The target is the phage-related minor tail protein of Mannheimia haemolytica.

Target sequence: MATGASSEDMAKIAISSMQQFGIKEEDIGRALDMAVAAGQAGSFELAYMASWLPQQMAAAKQAGLSSIEGFERLLIANQQARVTAGTSDEAGNNLVNLLGKITAKETNERFKNIEYKSVEDQT

Starting nanobody, numbered sequentially along the chain: QVQLQESGGGLVQAGGSLRLSCAASGNLRSFDAVGWYRQAPGKEREFVAGILLTTPLYADSVKGRFTISRDNAKNTVYLQMNSLKPEDTAVYYCAALRANEEPGYWGQGTQVTVSS

The predicted pose of the binder on its target:
């Protein structure tokens, strides 16, 4: 268990990973170890994971992403978003927005609306 | 305006493999997510695999069987599909998305048919 991590932060991550990604009790310790390691290796810190992962997992779940493998990939994505963002909150929010777009009905129906983009000034 | 063009679809027996390609007319690095969706007959379009920033993501139904990759020099995204099943039969669409822009960009699709 990483030193310096708040027990509240760890609990938030654990509860949401179970609720959103269906991560089973037997795998929670491993999921938390991944989160701690990612925060130590990258600039997206554990406290911000507690703030953003619940919302991110909810959005990613709708894309069919789940389990501990999906959780690990989400941790990696946050570190990558942090490289180009000015703050961890910006990174977290950007990732929520992207995840929402992946599953949005508008994105799934975008093919139907390509012609509307070319006629945008008629309304 | 960016155009996406899929290739590599076709007919394959169950257990076989196909590799899909998506070539972009614009710089794929400018997108925050690139990836693949599919639509089977009578079903809604669903996410298959994507690269979110630099991190690959996979739908549970294809995990372990499909691999997504990107070649920035060729401006191309690939989907390696192994251990194909009849339920993978669908039209596969390439898509590219930006966080600050709607709607995303889509290809015309390529048919994948997996026979038993």
């Amino acid at each position: 268990m990483a030193t310096g991590a708040s027990s509240e932060d760890m609990a938030k991550i654990a509860i949401s990973s179970m609720q959103q990604f269906g991560i089973k009790e037997e795998d929670i310790g491993r999921a938390l170890d991944m989160a701690v390691a990612a925060g130590q290796a990258g600039s997206f810190e554990l406290a911000y994971m507690a703030s953003w992962l619940p919302q991110q997992m909810a959005a990613a779940k709708q894309a069919g992403l789940s389990s501990i493998e999906g959780f690990e990939r989400l941790l990696i994505a946050n570190q990558q978003a942090r490289v180009t963002a000015g703050t961890s909150d910006e990174a977290g929010n950007n990732l929520v927005n992207l995840l929402g777009k992946i599953t949005a009905k508008e994105t799934n129906e975008r093919f139907k609306n390509i012609e509307y983009k070319s006629v945008e000034d008629q309304t | 305006q960016v155009q996406l063009q899929e290739s590599g679809g076709g007919l394959v027996q169950a257990g076989g493999s196909l590799r899909l390609s998506c070539a972009a007319s614009g710089n794929l690095r400018s997108f925050d997510a690139v990836g693949w969706y599919r639509q089977a007959p009578g079903k809604e379009r669903e996410f298959v695999a994507g690269i979110l920033l630099t991190t690959p993501l996979y739908a549970d139904s294809v995990k372990g069987r499909f691999t997504i990759s990107r070649d920035n020099a060729k401006n191309t995204v690939y989907l390696q599909m192994n251990s194909l099943k009849p339920e993978d039969t669908a039209v596969y669409y390439c898509a590219a998305l930006r966080a600050n822009e709607e709607p995303g960009y889509w290809g015309q699709g390529t048919q994948v048919t997996v026979s038993s």

All structures here, and all verdicts on whether a mutation strengthens, weakens or maintains binding, come from computation rather than measurement.

The first round makes p.Arg98Gln + p.Glu102Arg in the binder's CDR3. Arg98 hydrogen bonds through its backbone to target Lys101, while Glu102 forms a salt bridge with that lysine and lies near the like-charged target Glu106. With this pair, predicted binding holds steady versus the starting design, which stays in place. Both new residues make backbone hydrogen bonds to Lys101. Such bonds need no particular side chain, which may explain why losing the salt bridge is tolerated.

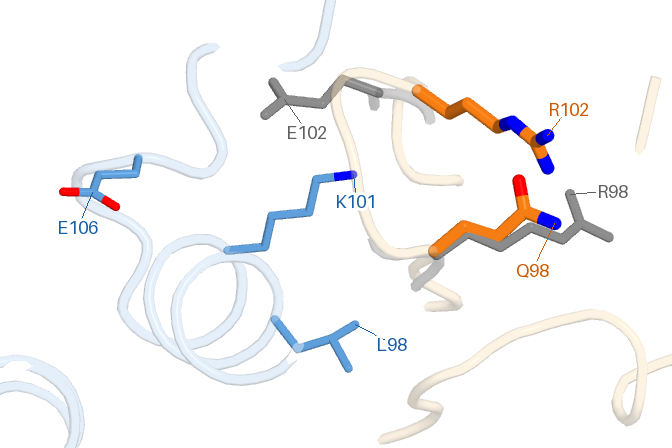
The p.Arg98Gln + p.Glu102Arg sites near target Leu98, Lys101 and Glu106, with old side chains gray, new ones orange and target residues blue. The close-ups each come from a single predicted structure, whose polar contacts are dashed; the discussion ignores those that don't recur across predictions.

Next comes p.Leu53Gln + p.Ala99Asp. Leu53, in CDR2, rests against target Gln80 and Ala81; Ala99, in CDR3, touches target Leu98 and bonds through its backbone to Lys101. Were the binder to take on both, the predicted result would be a loss of binding, so they are dropped. No reliable pose emerges. Putting polar groups into nonpolar contacts may be costly, but either mutation could be responsible.

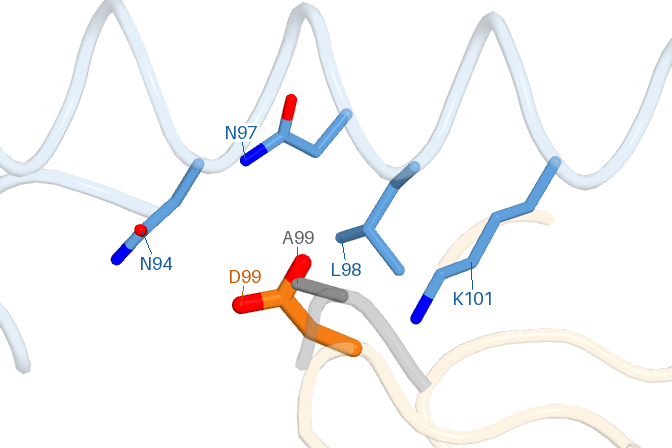
The p.Ala99Asp site with target Asn94, Asn97, Leu98 and Lys101.

The mutations p.Pro103Asn + p.Tyr105His lie farther along CDR3, where Pro103 grazes target Arg110 and Tyr105 has no lasting contact. On assessment, the binder is predicted to perform like the starting design, which is retained. The pose shifts, but neither new residue settles against the target, suggesting that these side chains contribute little.

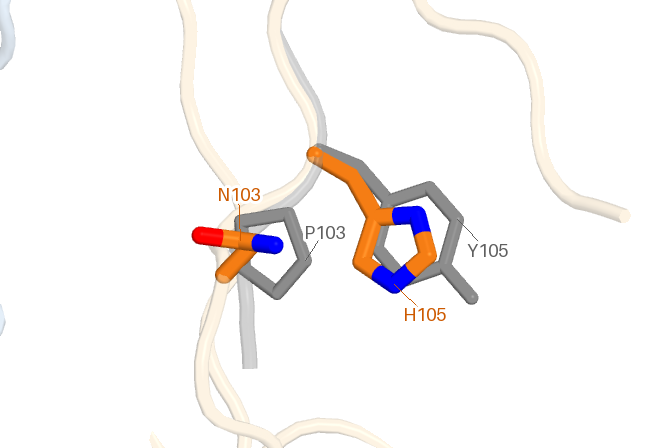
The p.Pro103Asn + p.Tyr105His sites, with the old binder overlaid on the new pose and no target residue close enough to draw.

In CDR2, p.Pro56Val + p.Leu57Ile replaces a proline whose backbone bonds to target Arg73 and a leucine lying against target Leu65 and Arg73. Computed binding stays level, and the pair is not kept. Val56 preserves the backbone bond, while Ile57 contacts target Ala63 and Leu65. One aliphatic side chain seems able to stand in for another here.

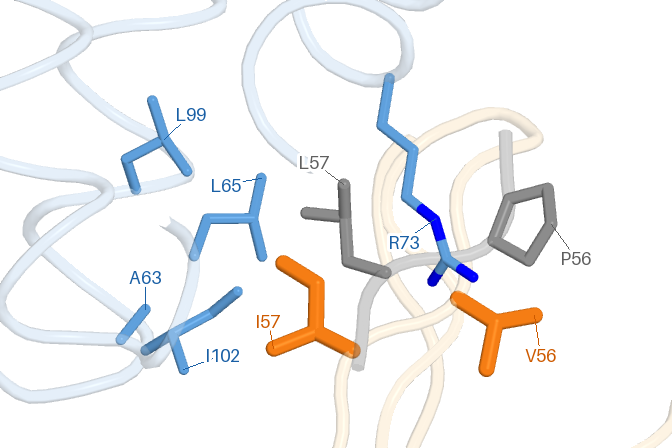
The p.Pro56Val + p.Leu57Ile sites with target Ala63, Leu65, Arg73, Leu99 and Ile102.

The following round tries p.Asp32Asn + p.Leu53Glu. Asp32, in CDR1, sits against target Leu98, and Leu53 against target Gln80 and Ala81. Adopting these would bring no predicted change in binding, so the starting design remains. In a shifted pose, Asn32 still meets Leu98, and Glu53 keeps only Gln80. Position 53 can apparently accommodate a polar residue, which casts some suspicion on Asp99 in the earlier pair.

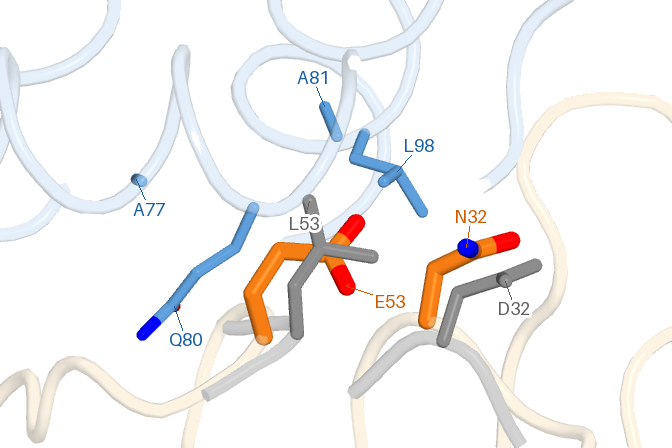
The p.Asp32Asn + p.Leu53Glu sites with target Ala77, Gln80, Ala81 and Leu98.

With p.Leu52Tyr + p.Thr55Tyr, two aromatic rings enter CDR2. Leu52 nestles among target Leu95, Leu98 and Leu99, and Thr55 lies against target Arg73 and Ile76. Once assessed, this binder is predicted to fall far short of the best design so far and is discarded. It has no dependable pose. The rings may crowd the target's helices, or a hydroxyl may be stranded among the leucines.

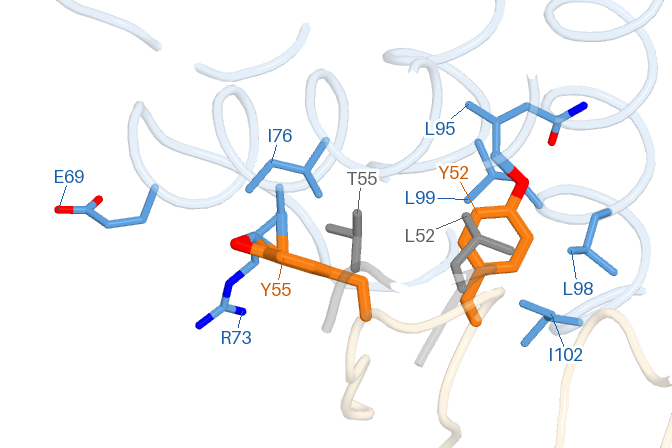
The p.Leu52Tyr + p.Thr55Tyr sites with target Arg73, Ile76, Leu95, Leu98 and Leu99.

The pair p.Asp32Tyr + p.Ala99Leu enlarges two binder residues that both touch target Leu98. Predicted binding deteriorates sharply, and both are left behind. The complex cannot be modelled with confidence, but a plausible reading is that there is too little room around Leu98 for this much added bulk.

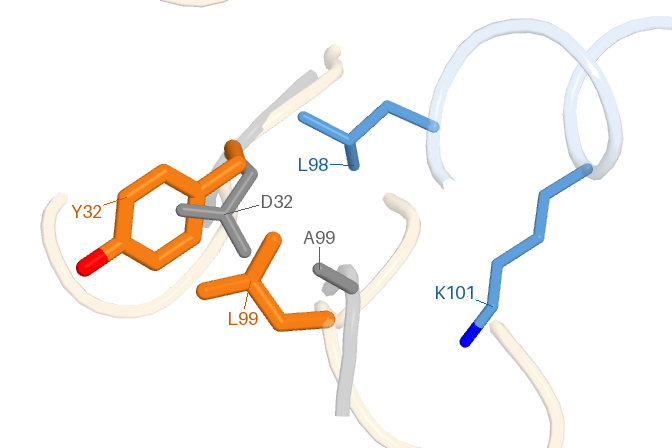
The p.Asp32Tyr + p.Ala99Leu variant overlaid on the earlier pose, with target Leu98 and Lys101.

Another round combines p.Asp32Phe + p.Ala59Leu + p.Gly104Phe. Besides Asp32 at target Leu98, it alters CDR2's Ala59, which skims target Ala63, Gly64 and Leu65, and CDR3's Gly104, which brushes target Arg110. Were the binder to accept all three, a large loss of binding would be expected, so none is kept. Again the pose is uncertain. An aromatic residue at position 32 recurs, although crowding at position 59 or losing glycine's flexibility could matter as much.

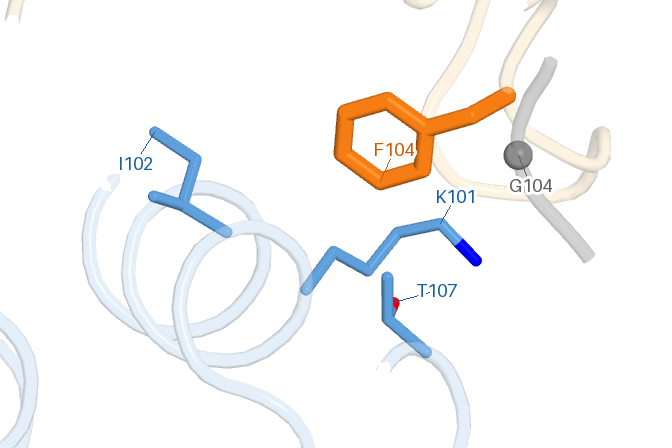
The p.Gly104Phe site with target Lys101, Ile102 and Thr107.

Next is p.Pro56Ala + p.Tyr58His + p.Glu102Ala. Pro56 has its backbone bond to target Arg73, CDR2's Tyr58 lightly touches target Leu65, and Glu102 pairs with target Lys101. The assessed binder is predicted to match the starting design, which stays. Ala56 retains the backbone bond, His58 grazes target Ala63 and Gly64, and Ala102 hardly reaches Lys101. The salt bridge again looks dispensable, perhaps because removing the glutamate also relieves repulsion from target Glu106.

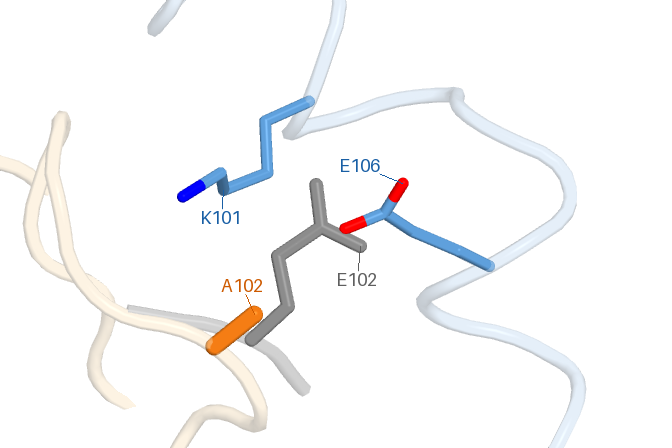
The p.Glu102Ala site with target Lys101 and Glu106.

On its own, p.Leu52Lys puts a charge where the binder meets target Leu95, Leu98 and Leu99. Modelled binding deteriorates steeply versus the best design so far, and the mutation is rejected. No trustworthy pose is found. The likely cost is burying a charged amine among leucines that offer it no partner.

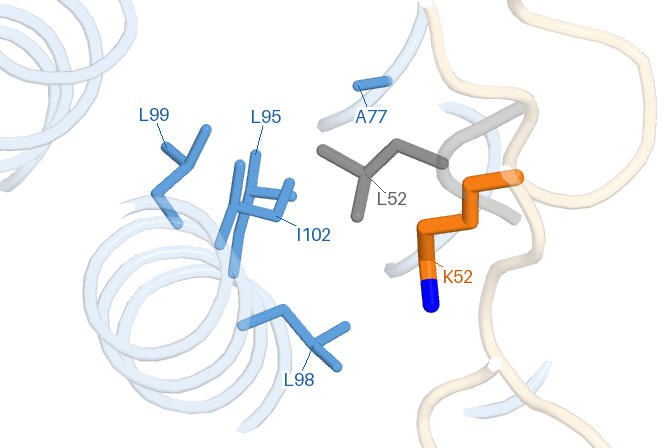
The p.Leu52Lys variant overlaid on the earlier pose, with target Ala77, Leu95, Leu98, Leu99 and Ile102.

The mutations p.Thr55Val + p.Pro56Leu change neighbours in CDR2: Thr55 contacts target Arg73 and Ile76, and Pro56 bonds through its backbone to Arg73. Were the binder to take them on, the predicted result would be an improvement in binding, so this becomes the best design so far. Val55 lies against target Arg73 and Ala77, Leu56 only grazes Arg73, and binder Leu52 loses touch with target Leu95. Valine resembles threonine in shape but has a methyl in place of the hydroxyl, which may suit this partly nonpolar helix face. Neither mutation is tested alone, so the credit stays with the pair.

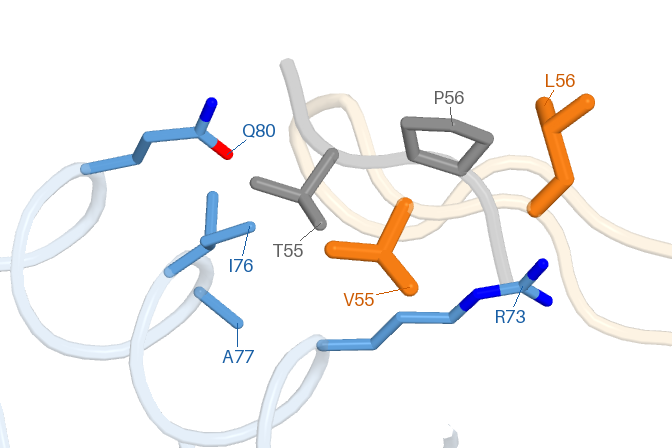
The p.Thr55Val + p.Pro56Leu sites with target Arg73, Ile76, Ala77 and Gln80.

On that new background comes p.Asp32Tyr + p.Leu97Trp + p.Gly104Trp. Asp32 touches target Leu98, CDR3's Leu97 rests on target Lys101 and Ile102, and Gly104 just reaches target Arg110. Assessment predicts that the binder badly underperforms the best design so far, and the set is dropped. It yields no reliable pose. Three large rings may simply prevent CDR1 and CDR3 from seating against the target.

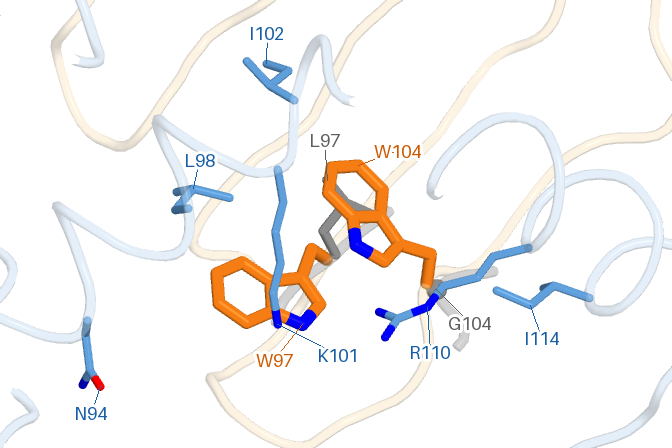
The p.Leu97Trp + p.Gly104Trp sites with target Leu98, Lys101, Ile102 and Arg110.

The round after tries p.Leu57Trp + p.Tyr58Leu + p.Gly104His. Leu57 now contacts target Ala63, Leu65 and Ile102, Tyr58 skims target Ala63 and Gly64, and Gly104 remains by target Arg110. Predicted binding declines, so these are not carried forward. Trp57 reaches target Leu65, Arg73, Leu74 and Leu99, Leu58 grazes Leu65, and His104 meets target Lys101. The pose shifts, however, and binder Leu52 and Thr54 stop packing against target Leu99 and Gln80, respectively. New contacts may be coming at the expense of a better overall fit.

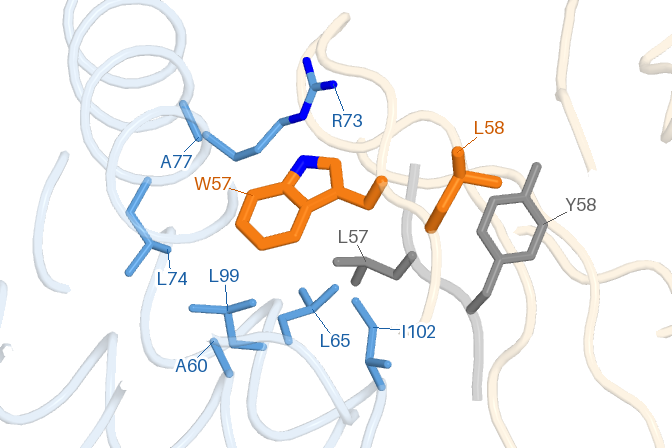
The p.Leu57Trp + p.Tyr58Leu sites with target Leu65, Arg73, Leu74, Leu99 and Ile102.

The single mutation p.Leu53Phe enlarges a CDR2 residue that now touches target Ala77, Ala81 and Leu98. Adopting it would give a predicted improvement in binding, and it joins the best design so far. Phe53 keeps those partners and adds target Gln80, while binder Leu52 regains target Leu95, though framework contacts with target Thr107 and Asn108 lapse. The small target alanines probably leave space that a ring fills better than leucine does.

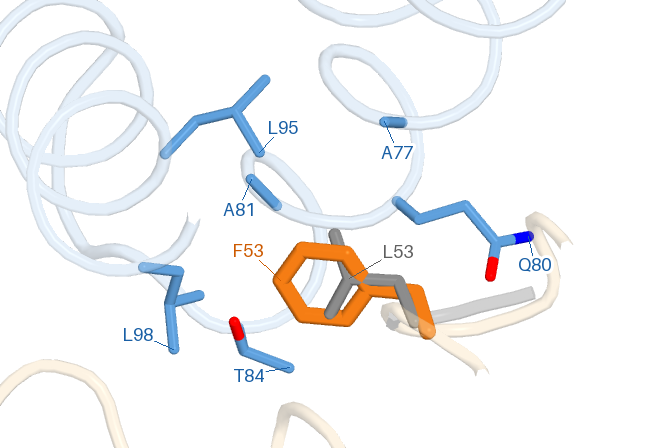
The p.Leu53Phe site with target Ala77, Gln80, Ala81, Leu95 and Leu98.

Next door, p.Leu52Phe makes the same exchange at a residue contacting target Leu95, Leu98, Leu99 and Ile102. When assessed, the binder is predicted to do far worse than the best design so far, which keeps Leu52. Phe52 touches the same target residues, but binder Leu97 loses target Lys101 and Ile102, and binder Glu102 stops packing against Lys101. In this setting, the ring may fit only by disturbing CDR3.

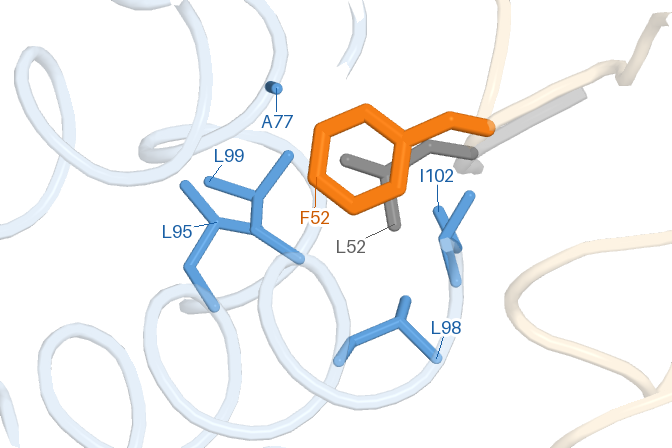
The p.Leu52Phe site with target Ala77, Leu95, Leu98, Leu99 and Ile102.

The combination p.Leu52Phe + p.Leu56Pro + p.Tyr58His revisits that leucine, restores the original proline where Leu56 grazes target Leu65 and Arg73, and replaces a tyrosine skimming target Ala63 and Gly64. Predicted binding improves over the best design so far, and all three are kept. The pose shifts: Phe52 now rests on target Leu98 and Ile102, Pro56 brushes Arg73, and His58 brushes Leu65. Binder Ala33, Arg45 and Phe47 gain target Leu98, Phe111 and Leu65, respectively, while binder Tyr37 and Thr54 lose hydrogen bonds. Since Phe52 alone is harmful, one or both companions probably let the loop seat its ring differently. A mutation's value can depend on its neighbours.

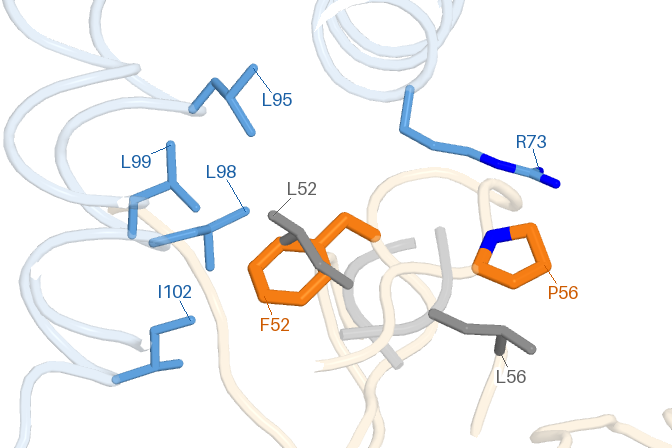
The p.Leu52Phe + p.Leu56Pro sites with target Arg73, Leu95, Leu98, Leu99 and Ile102.

This is the best design overall, carrying p.Leu52Phe + p.Leu53Phe + p.Thr55Val + p.Tyr58His relative to the start. Its predicted binding is far better than the starting design's, and its interface is modelled with confidence.

Final sequence: QVQLQESGGGLVQAGGSLRLSCAASGNLRSFDAVGWYRQAPGKEREFVAGIFFTVPLHADSVKGRFTISRDNAKNTVYLQMNSLKPEDTAVYYCAALRANEEPGYWGQGTQVTVSS

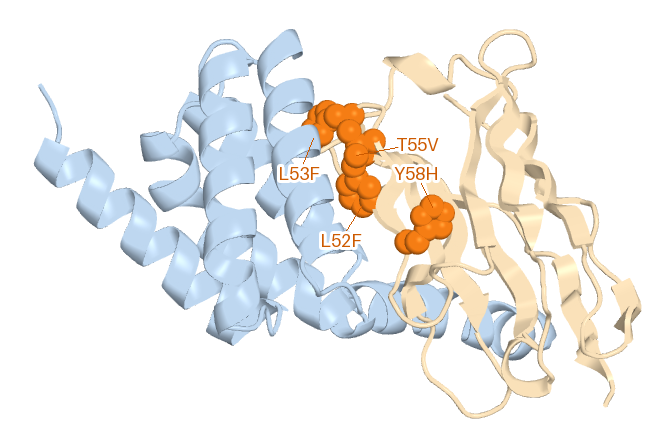
The whole final complex, with the target pale blue, the binder pale orange and side chains that differ from the start as orange spheres.

For this target, the predictions favor a closely fitted, nonpolar CDR2. They prefer phenylalanine at binder position 53, against target Gln80, Ala81, Leu95 and Leu98, with valine at 55 along the Arg73 to Gln80 helix face and an aliphatic residue at 57 by target Leu65. Position 52 needs a hydrophobic side chain facing target Leu98 and Ile102: leucine, or phenylalanine when accompanied by Pro56 and His58.

Around that core, the modelled interface relies on unmutated binder residues: Tyr37 and Phe47 at target Ile102, Arg45 and Trp106 at target Phe111, Asp60 bonding to target Gly64 and Ser66, and Lys63 pairing with target Glu69. The salt bridge from binder Glu102 appears optional. The predictions favor keeping binder positions 32, 99 and 104 small and position 52 uncharged. They also discourage adding several bulky rings at once, although those combined losses cannot be pinned on any one mutation.